The target is a CopY family transcriptional regulator from Planctomycetota.

Target sequence: MARPKAKQLTERELEIMHVFWQQDACGVAEVQQNLEESGRPLAYTTVSTLVKILEEKGFLEQVNDQRPYQFQAVRSFSEVSGRLISDLIERVFGGSREALLTRLFDPGQISAKERKLIESLLEQQPPEPSKQTGKSKRKPPRSS

Starting binder: HHHHHHSEEEEEEILRFYEDILMLLSFMRYILRLGYEETDDPETKRNYLEYMRLLRSVYENFEREEEEFRRRQ

All structures and effects on binding described here are computed predictions, not laboratory measurements.

The first mutant changes the binder's Glu8 to Trp, Leu32 to Glu and Phe62 to Arg. It is predicted to reduce affinity sharply, and no reliable complex emerges. Glu8 has no steady partner, but Leu32 lies against target Leu117 and Leu121, and Phe62 against target Arg103 and Leu104. Placing an acid beside leucines and one arginine beside another could each be costly.

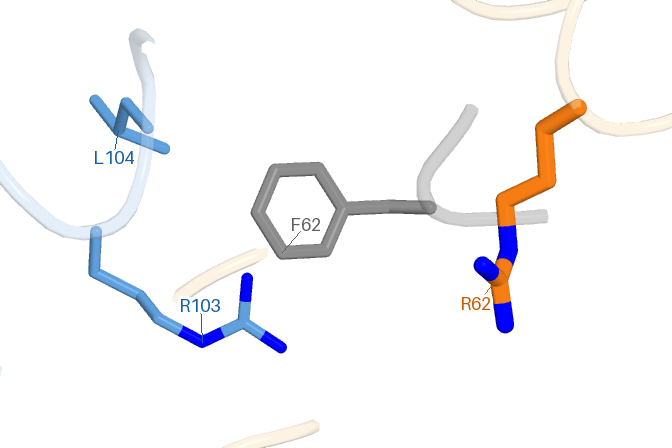
Phe62 to Arg is overlaid on the earlier pose beside target Arg103 and Leu104, with the old side chain gray, the new one orange and target residues blue. Only one of the repeated predictions is pictured each time, with dashes for its possible hydrogen bonds; some don't hold up in repeat predictions, and the text doesn't count them.

Changing Leu54 to Met and Glu65 to Asp makes the predicted hold far looser, with no dependable pose. Leu54 touches target Phe105 and Ile110, while Glu65 forms a salt bridge with target Arg103. Both edits are conservative, but methionine is more flexible and aspartate may fall short of the arginine.

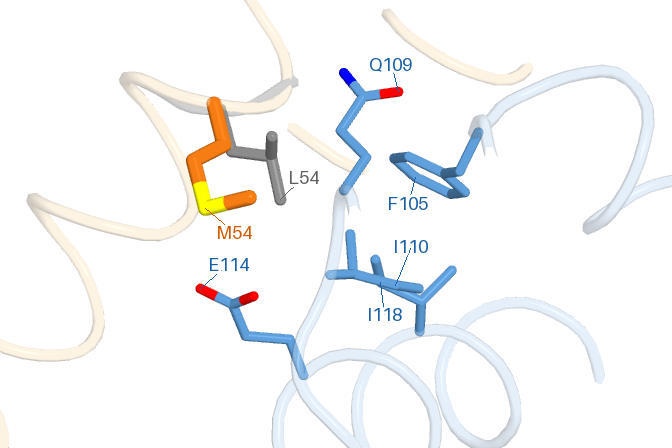
Leu54 to Met is overlaid on the earlier pose near target Phe105, Ile110 and Glu114.

Glu19 to Leu, Leu55 to Val and Glu65 to Ser appear to impair predicted binding severely, leaving the binder's position uncertain. In the running best, these residues meet target Gln8, Ile118 and Arg103, respectively. Leucine removes a polar group beside the glutamine, valine shortens a hydrophobic contact, and serine cannot form a salt bridge. Their effects cannot be separated.

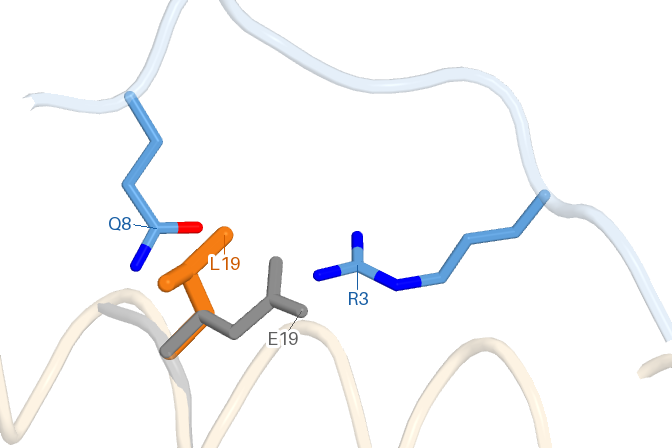
Glu19 to Leu is overlaid on the earlier pose beside target Arg3 and Gln8.

The mutant with Glu19 to Lys and Leu55 to His is predicted to lower affinity greatly, again without a trustworthy pose. It reverses the charge beside target Gln8 and brings a polar ring toward target Ile118. Valine and histidine may both fit less well than Leu55, but each is tested alongside an edit to Glu19.

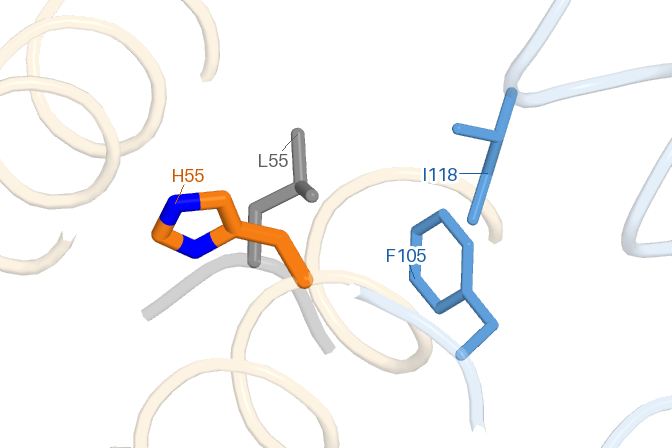
Leu55 to His is shown with target Phe105 and Ile118.

Together, His2 to Asn, Tyr51 to Gly and Asn61 to Arg enhance predicted affinity and become the running best. Binder position 2 has no steady target contact either way. Arg61, unlike the asparagine, reaches the target and hydrogen-bonds to the backbone of Leu104, despite the like charge of nearby Arg103. Gly51 gives up the tyrosine's packing with target Glu114 and Leu117, only grazing the latter.

Removing that ring may let the binder's second helix settle differently, since Tyr48 now meets target Leu117 and Leu54 meets target Glu114. In the first helix, Ile21 gains target Phe93, while Leu24 and Met28 lose target Leu122 and Ile118, respectively.

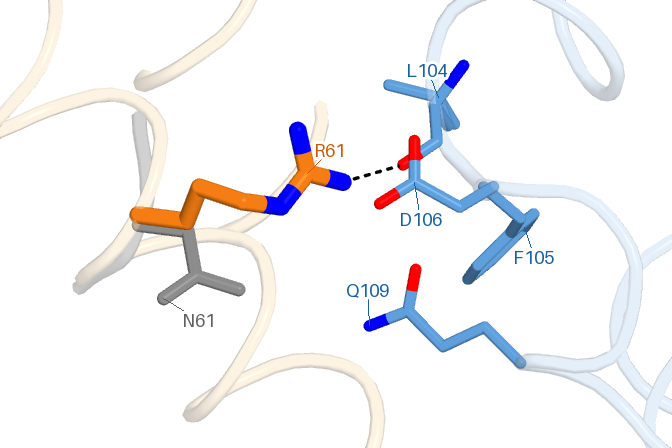
Asn61 to Arg is shown with target Leu104, Phe105, Asp106 and Gln109.

With Arg33 to Leu and Phe62 to Leu, the computed hold is much looser and the pose unresolved. Removing Arg33 should relieve repulsion from target Arg40, but any benefit is hidden. Leucine may be a poor substitute for the flat ring of Phe62 against target Arg103 and Leu104.

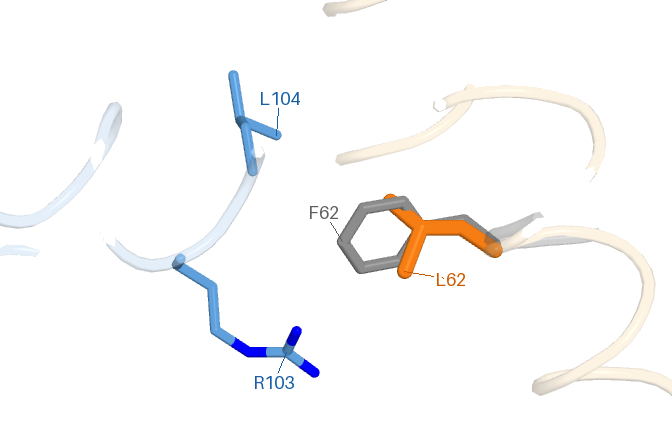
Phe62 to Leu is overlaid on the earlier pose beside target Arg103 and Leu104.

Leu22 to Phe and Met23 to Val appear to improve predicted binding, and both carry forward. Neither residue at binder position 22 contacts the target steadily. Val23 keeps the methionine's contacts with target Gln8 and Leu84 but loses Leu9. The smaller side chain may help its helix seat, as binder Asp20, Ser26 and Met28 gain target Val92, Glu11 and Ile118, respectively. Neither edit is tested alone.

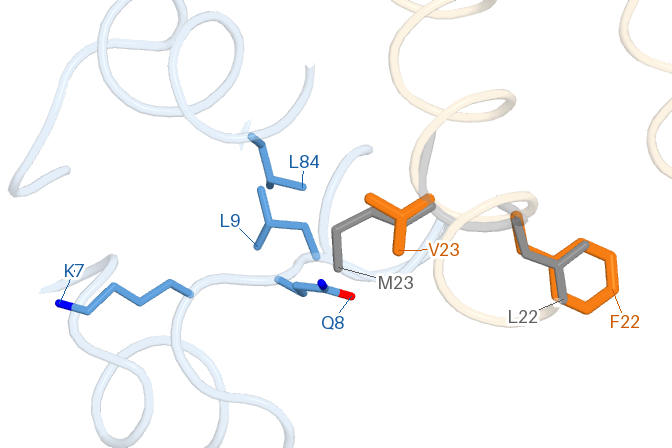
Met23 to Val and Leu22 to Phe are shown with target Lys7, Gln8, Leu9 and Leu84.

The mutant with Gly35 to Leu and Asn47 to Asp is predicted to enhance affinity and becomes the running best. Leu35 adds a hydrophobic contact with target Pro127 where glycine has none. Asp47 turns a hydrogen bond with target Lys113 into a salt bridge, and binder Glu43 also pairs with that lysine. These gains plausibly outweigh Met28 losing target Ile118 and Leu122, and Tyr30 losing target Pro129.

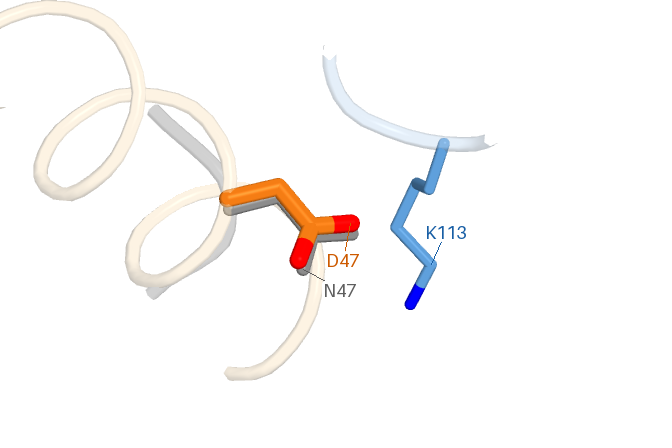
Asn47 to Asp is shown with target Lys113.

Leu34 to Ile with Arg61 to Ile greatly reduces computed affinity. Leu34 spans target Phe77, Pro127 and Pro129, whereas isoleucine, branched nearer the backbone, keeps only Pro129. Ile61 cannot supply the arginine's hydrogen bond to the backbone of target Leu104. The binder's Arg33 hydrogen bond to target His18 and Glu43 bridge to target Lys113 also disappear, and new contacts with target Ile118 and Phe105 apparently do not compensate.

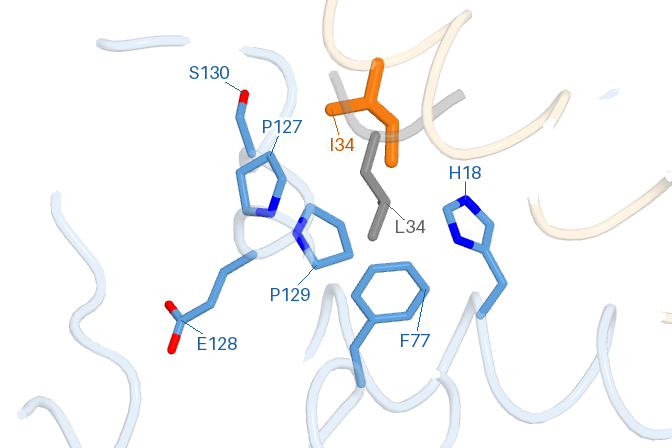
Leu34 to Ile is shown with target residues including Phe77, Pro127 and Pro129.

Glu8 to Pro, Glu37 to Asn and Val58 to Ser loosen the predicted hold. Binder position 8 stays off the interface, though proline may disturb its helix. Asn37 loses the glutamate's faint contact with target His18 and Gln22. Ser58 still touches target Phe105 but trades hydrophobic packing with target Leu104 for a hydrogen bond to its backbone. Arg61 gains a hydrogen bond to the backbone of target Arg103, while Arg33 loses target His18. New hydrogen bonds, it seems, need not repay lost contacts.

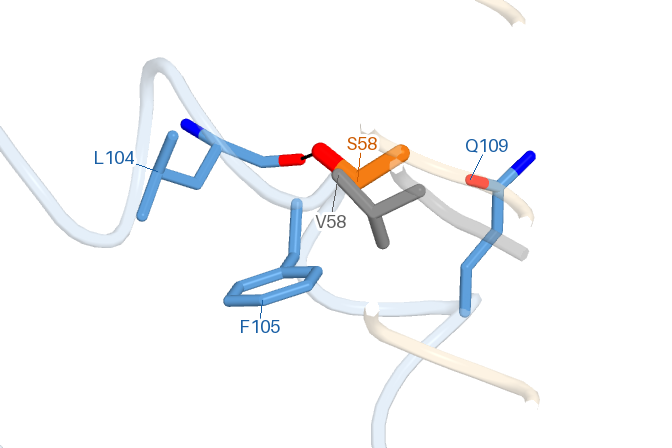
Val58 to Ser is shown with target Leu104, Phe105 and Gln109.

Tyr30 to Val and Phe62 to Gln appear to impair modelled binding badly. Tyr30 nestles among target Leu14, His18, Trp21 and Phe77 and hydrogen-bonds to His18, but valine reaches only Leu14. Gln62 still touches target Leu104 and swaps ring packing with target Arg103 for a hydrogen bond. The pose shifts, and binder Val23, Leu25 and Phe27 lose target Leu84, Leu104 and Phe77, respectively, suggesting that one or both rings help position the binder.

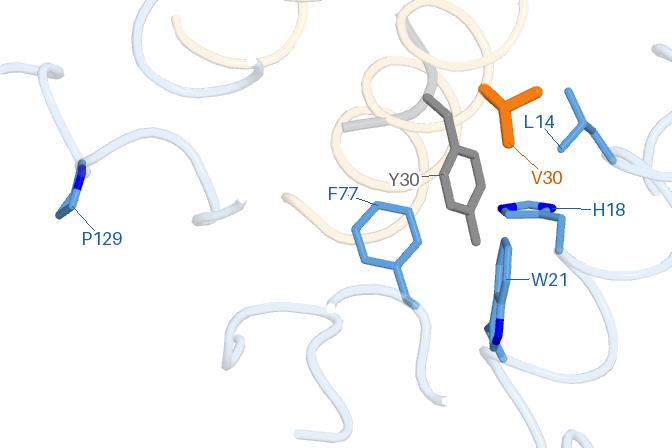
Tyr30 to Val is shown with target Leu14, His18, Trp21, Phe77 and Pro129.

The mutant combining Tyr30 to Arg, Glu43 to Asp and Phe62 to Ser is predicted to lower affinity steeply and yields no credible complex. It puts a charge into the largely aromatic site around target Trp21 and Phe77, shortens an acid paired with target Lys113, and removes the ring beside target Arg103 and Leu104. Any of these could contribute.

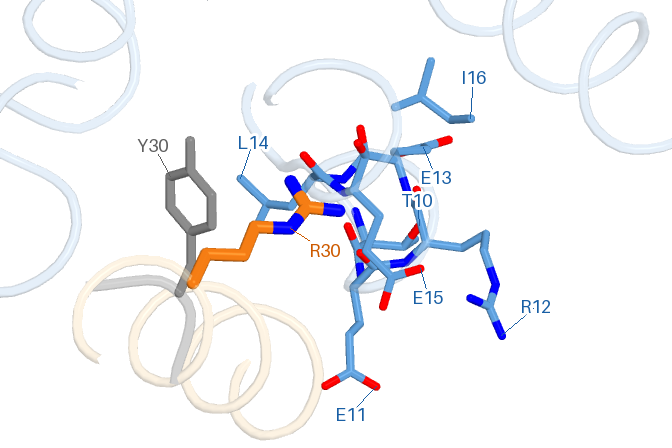
Tyr30 to Arg is overlaid on the earlier pose near target Glu11, Leu14 and Glu15.

Met28 to Val with Glu37 to Thr strongly reduces predicted affinity, and the pose becomes unreliable. Met28 rests against target Leu121, which valine may be too short to reach. Glu37 only brushes target His18 and Gln22. Both new residues also branch near the backbone, which could destabilize the binder's first helix.

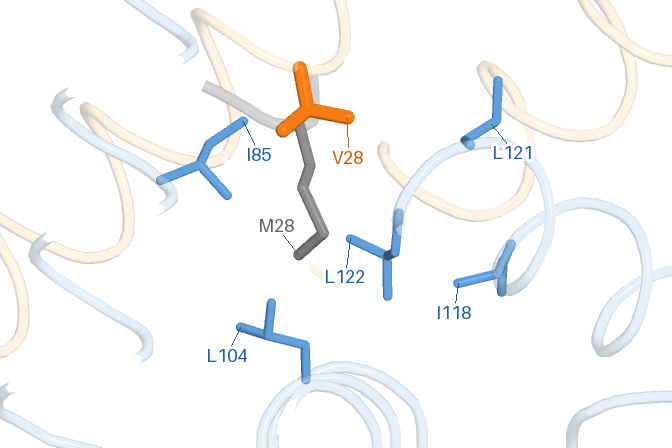
Met28 to Val is shown with target Ile85, Leu104, Ile118, Leu121 and Leu122.

After Leu25 to Glu and Gly51 to Val, the modelled hold is far looser and the binder has no convincing placement. Glutamate brings a charge to Leu25's hydrophobic contact with target Leu104. Valine adds bulk where Gly51 skims target Leu117, but the starting design accommodates tyrosine there, so size alone is a weak explanation.

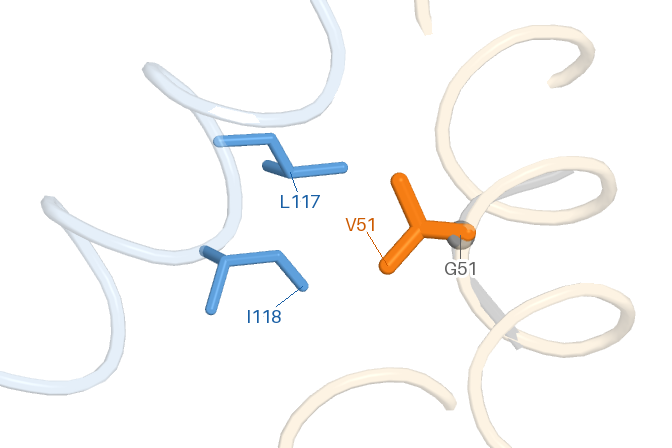
Gly51 to Val is overlaid on the earlier pose beside target Leu117 and Ile118.

Tyr30 to Leu and Phe62 to Trp appear to damage predicted binding heavily, with no firm pose. Leucine offers neither the tyrosine's ring to target Trp21 and Phe77 nor its hydrogen bond to target His18. Tryptophan stays aromatic but may be too large beside target Arg103 and Leu104. Every edit to Tyr30 comes with one to Phe62, so their separate importance remains uncertain.

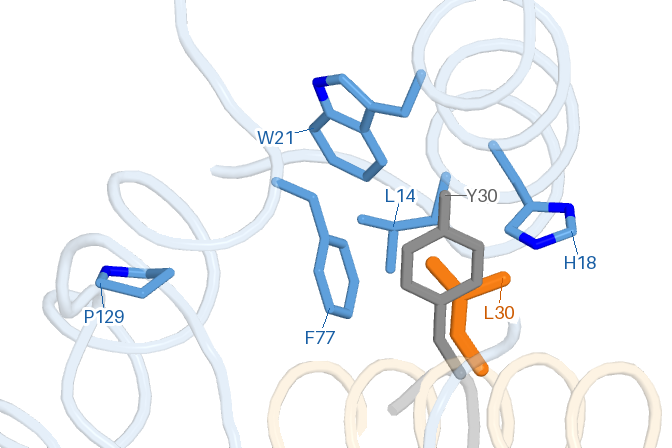
Tyr30 to Leu is shown with target Leu14, His18, Trp21, Phe77 and Pro129.

The mutant with Glu37 to His and Asp47 to Asn is predicted to lower affinity markedly. His37 loses the light contact with target His18 and Gln22. Asn47 gives up the salt bridge and only grazes target Lys113 and Leu117. Binder Asp20, Ile21 and Leu25 also lose target Val92, Phe93 and Leu104, respectively. This reversal fits a preference for an acid at binder position 47, without isolating it.

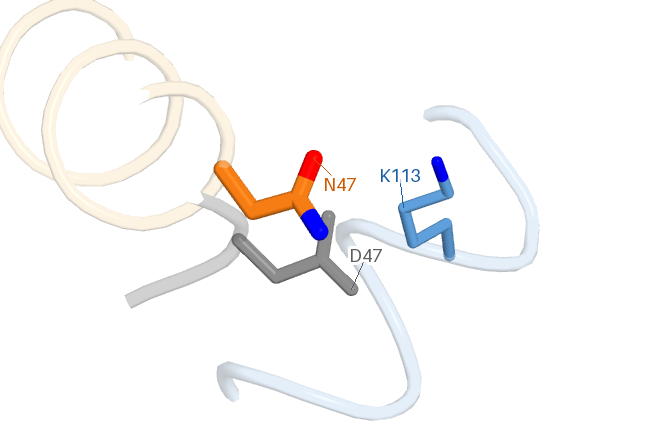
Asp47 to Asn is shown with target Lys113.

Arg56 to Glu with Glu65 to Asp sharply reduces computed affinity, leaving no reliable arrangement. Both original residues form salt bridges, Arg56 with target Glu11 and Glu65 with target Arg103. The first edit would turn attraction into repulsion, and the second shortens the acid's reach.

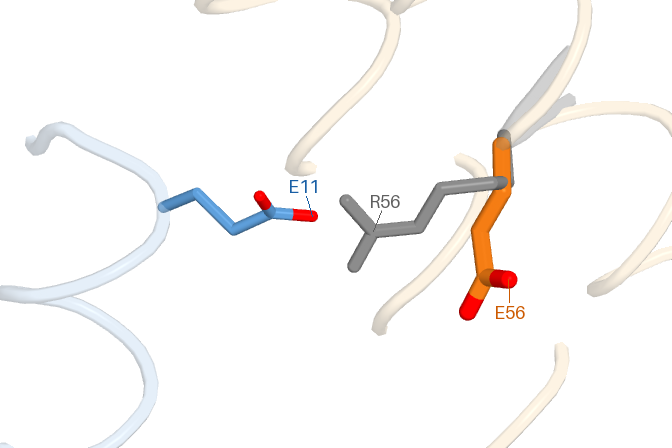
Arg56 to Glu is overlaid on the earlier pose beside target Glu11.

The best design overall carries His2 to Asn, Leu22 to Phe, Met23 to Val, Gly35 to Leu, Asn47 to Asp, Tyr51 to Gly and Asn61 to Arg. It is predicted to bind far better than the start, with a confidently modelled interface.

Final binder: HNHHHHSEEEEEEILRFYEDIFVLLSFMRYILRLLYEETDDPETKRDYLEGMRLLRSVYERFEREEEEFRRRQ

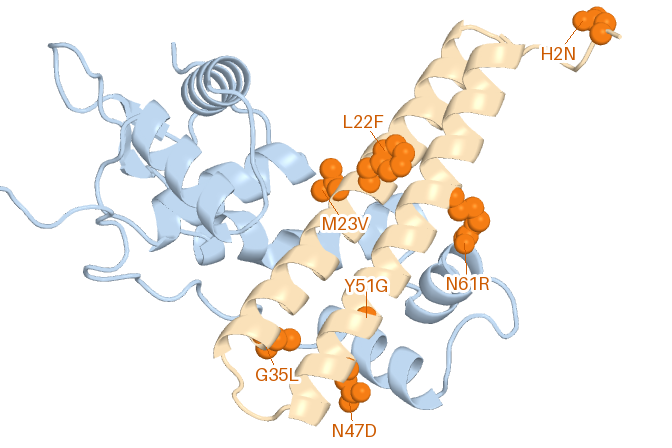
The final complex shows the target in pale blue and the binder in pale orange, with side chains that differ from the start as orange spheres.

For this target, the predictions favor a broad hydrophobic face on two helices. On the binder's first helix, Phe17, Ile21, Leu24 and Leu25 cover the target surface from Ile85 to Leu104. Phe27 and Tyr30 present rings around target Leu14 and Phe77, with Tyr30 also hydrogen-bonding to target His18. Met28, Ile31 and Leu32 meet target Leu121, and Leu34 and Leu35 meet target Pro127. On the second helix, Leu54, Leu55, Val58 and Phe62 supply nonpolar contacts with target Leu104, Phe105, Ile110 and Ile118. The favored design has small residues at binder positions 23 and 51.

Around this face, the predictions favor complementary charges: binder Asp20 for target Arg91, Glu43 and Asp47 for target Lys113, Glu65 for target Arg103, and Arg29 and Arg56 for target Glu11. Binder Arg61 adds a hydrogen bond to the backbone of target Leu104. They disfavor polar or charged replacements in the hydrophobic face, shortened or neutralized salt-bridge partners, and replacing Tyr30 or Phe62, even with similar residues. Because every mutant combines edits, these preferences are inferred from groups of changes rather than established for single positions.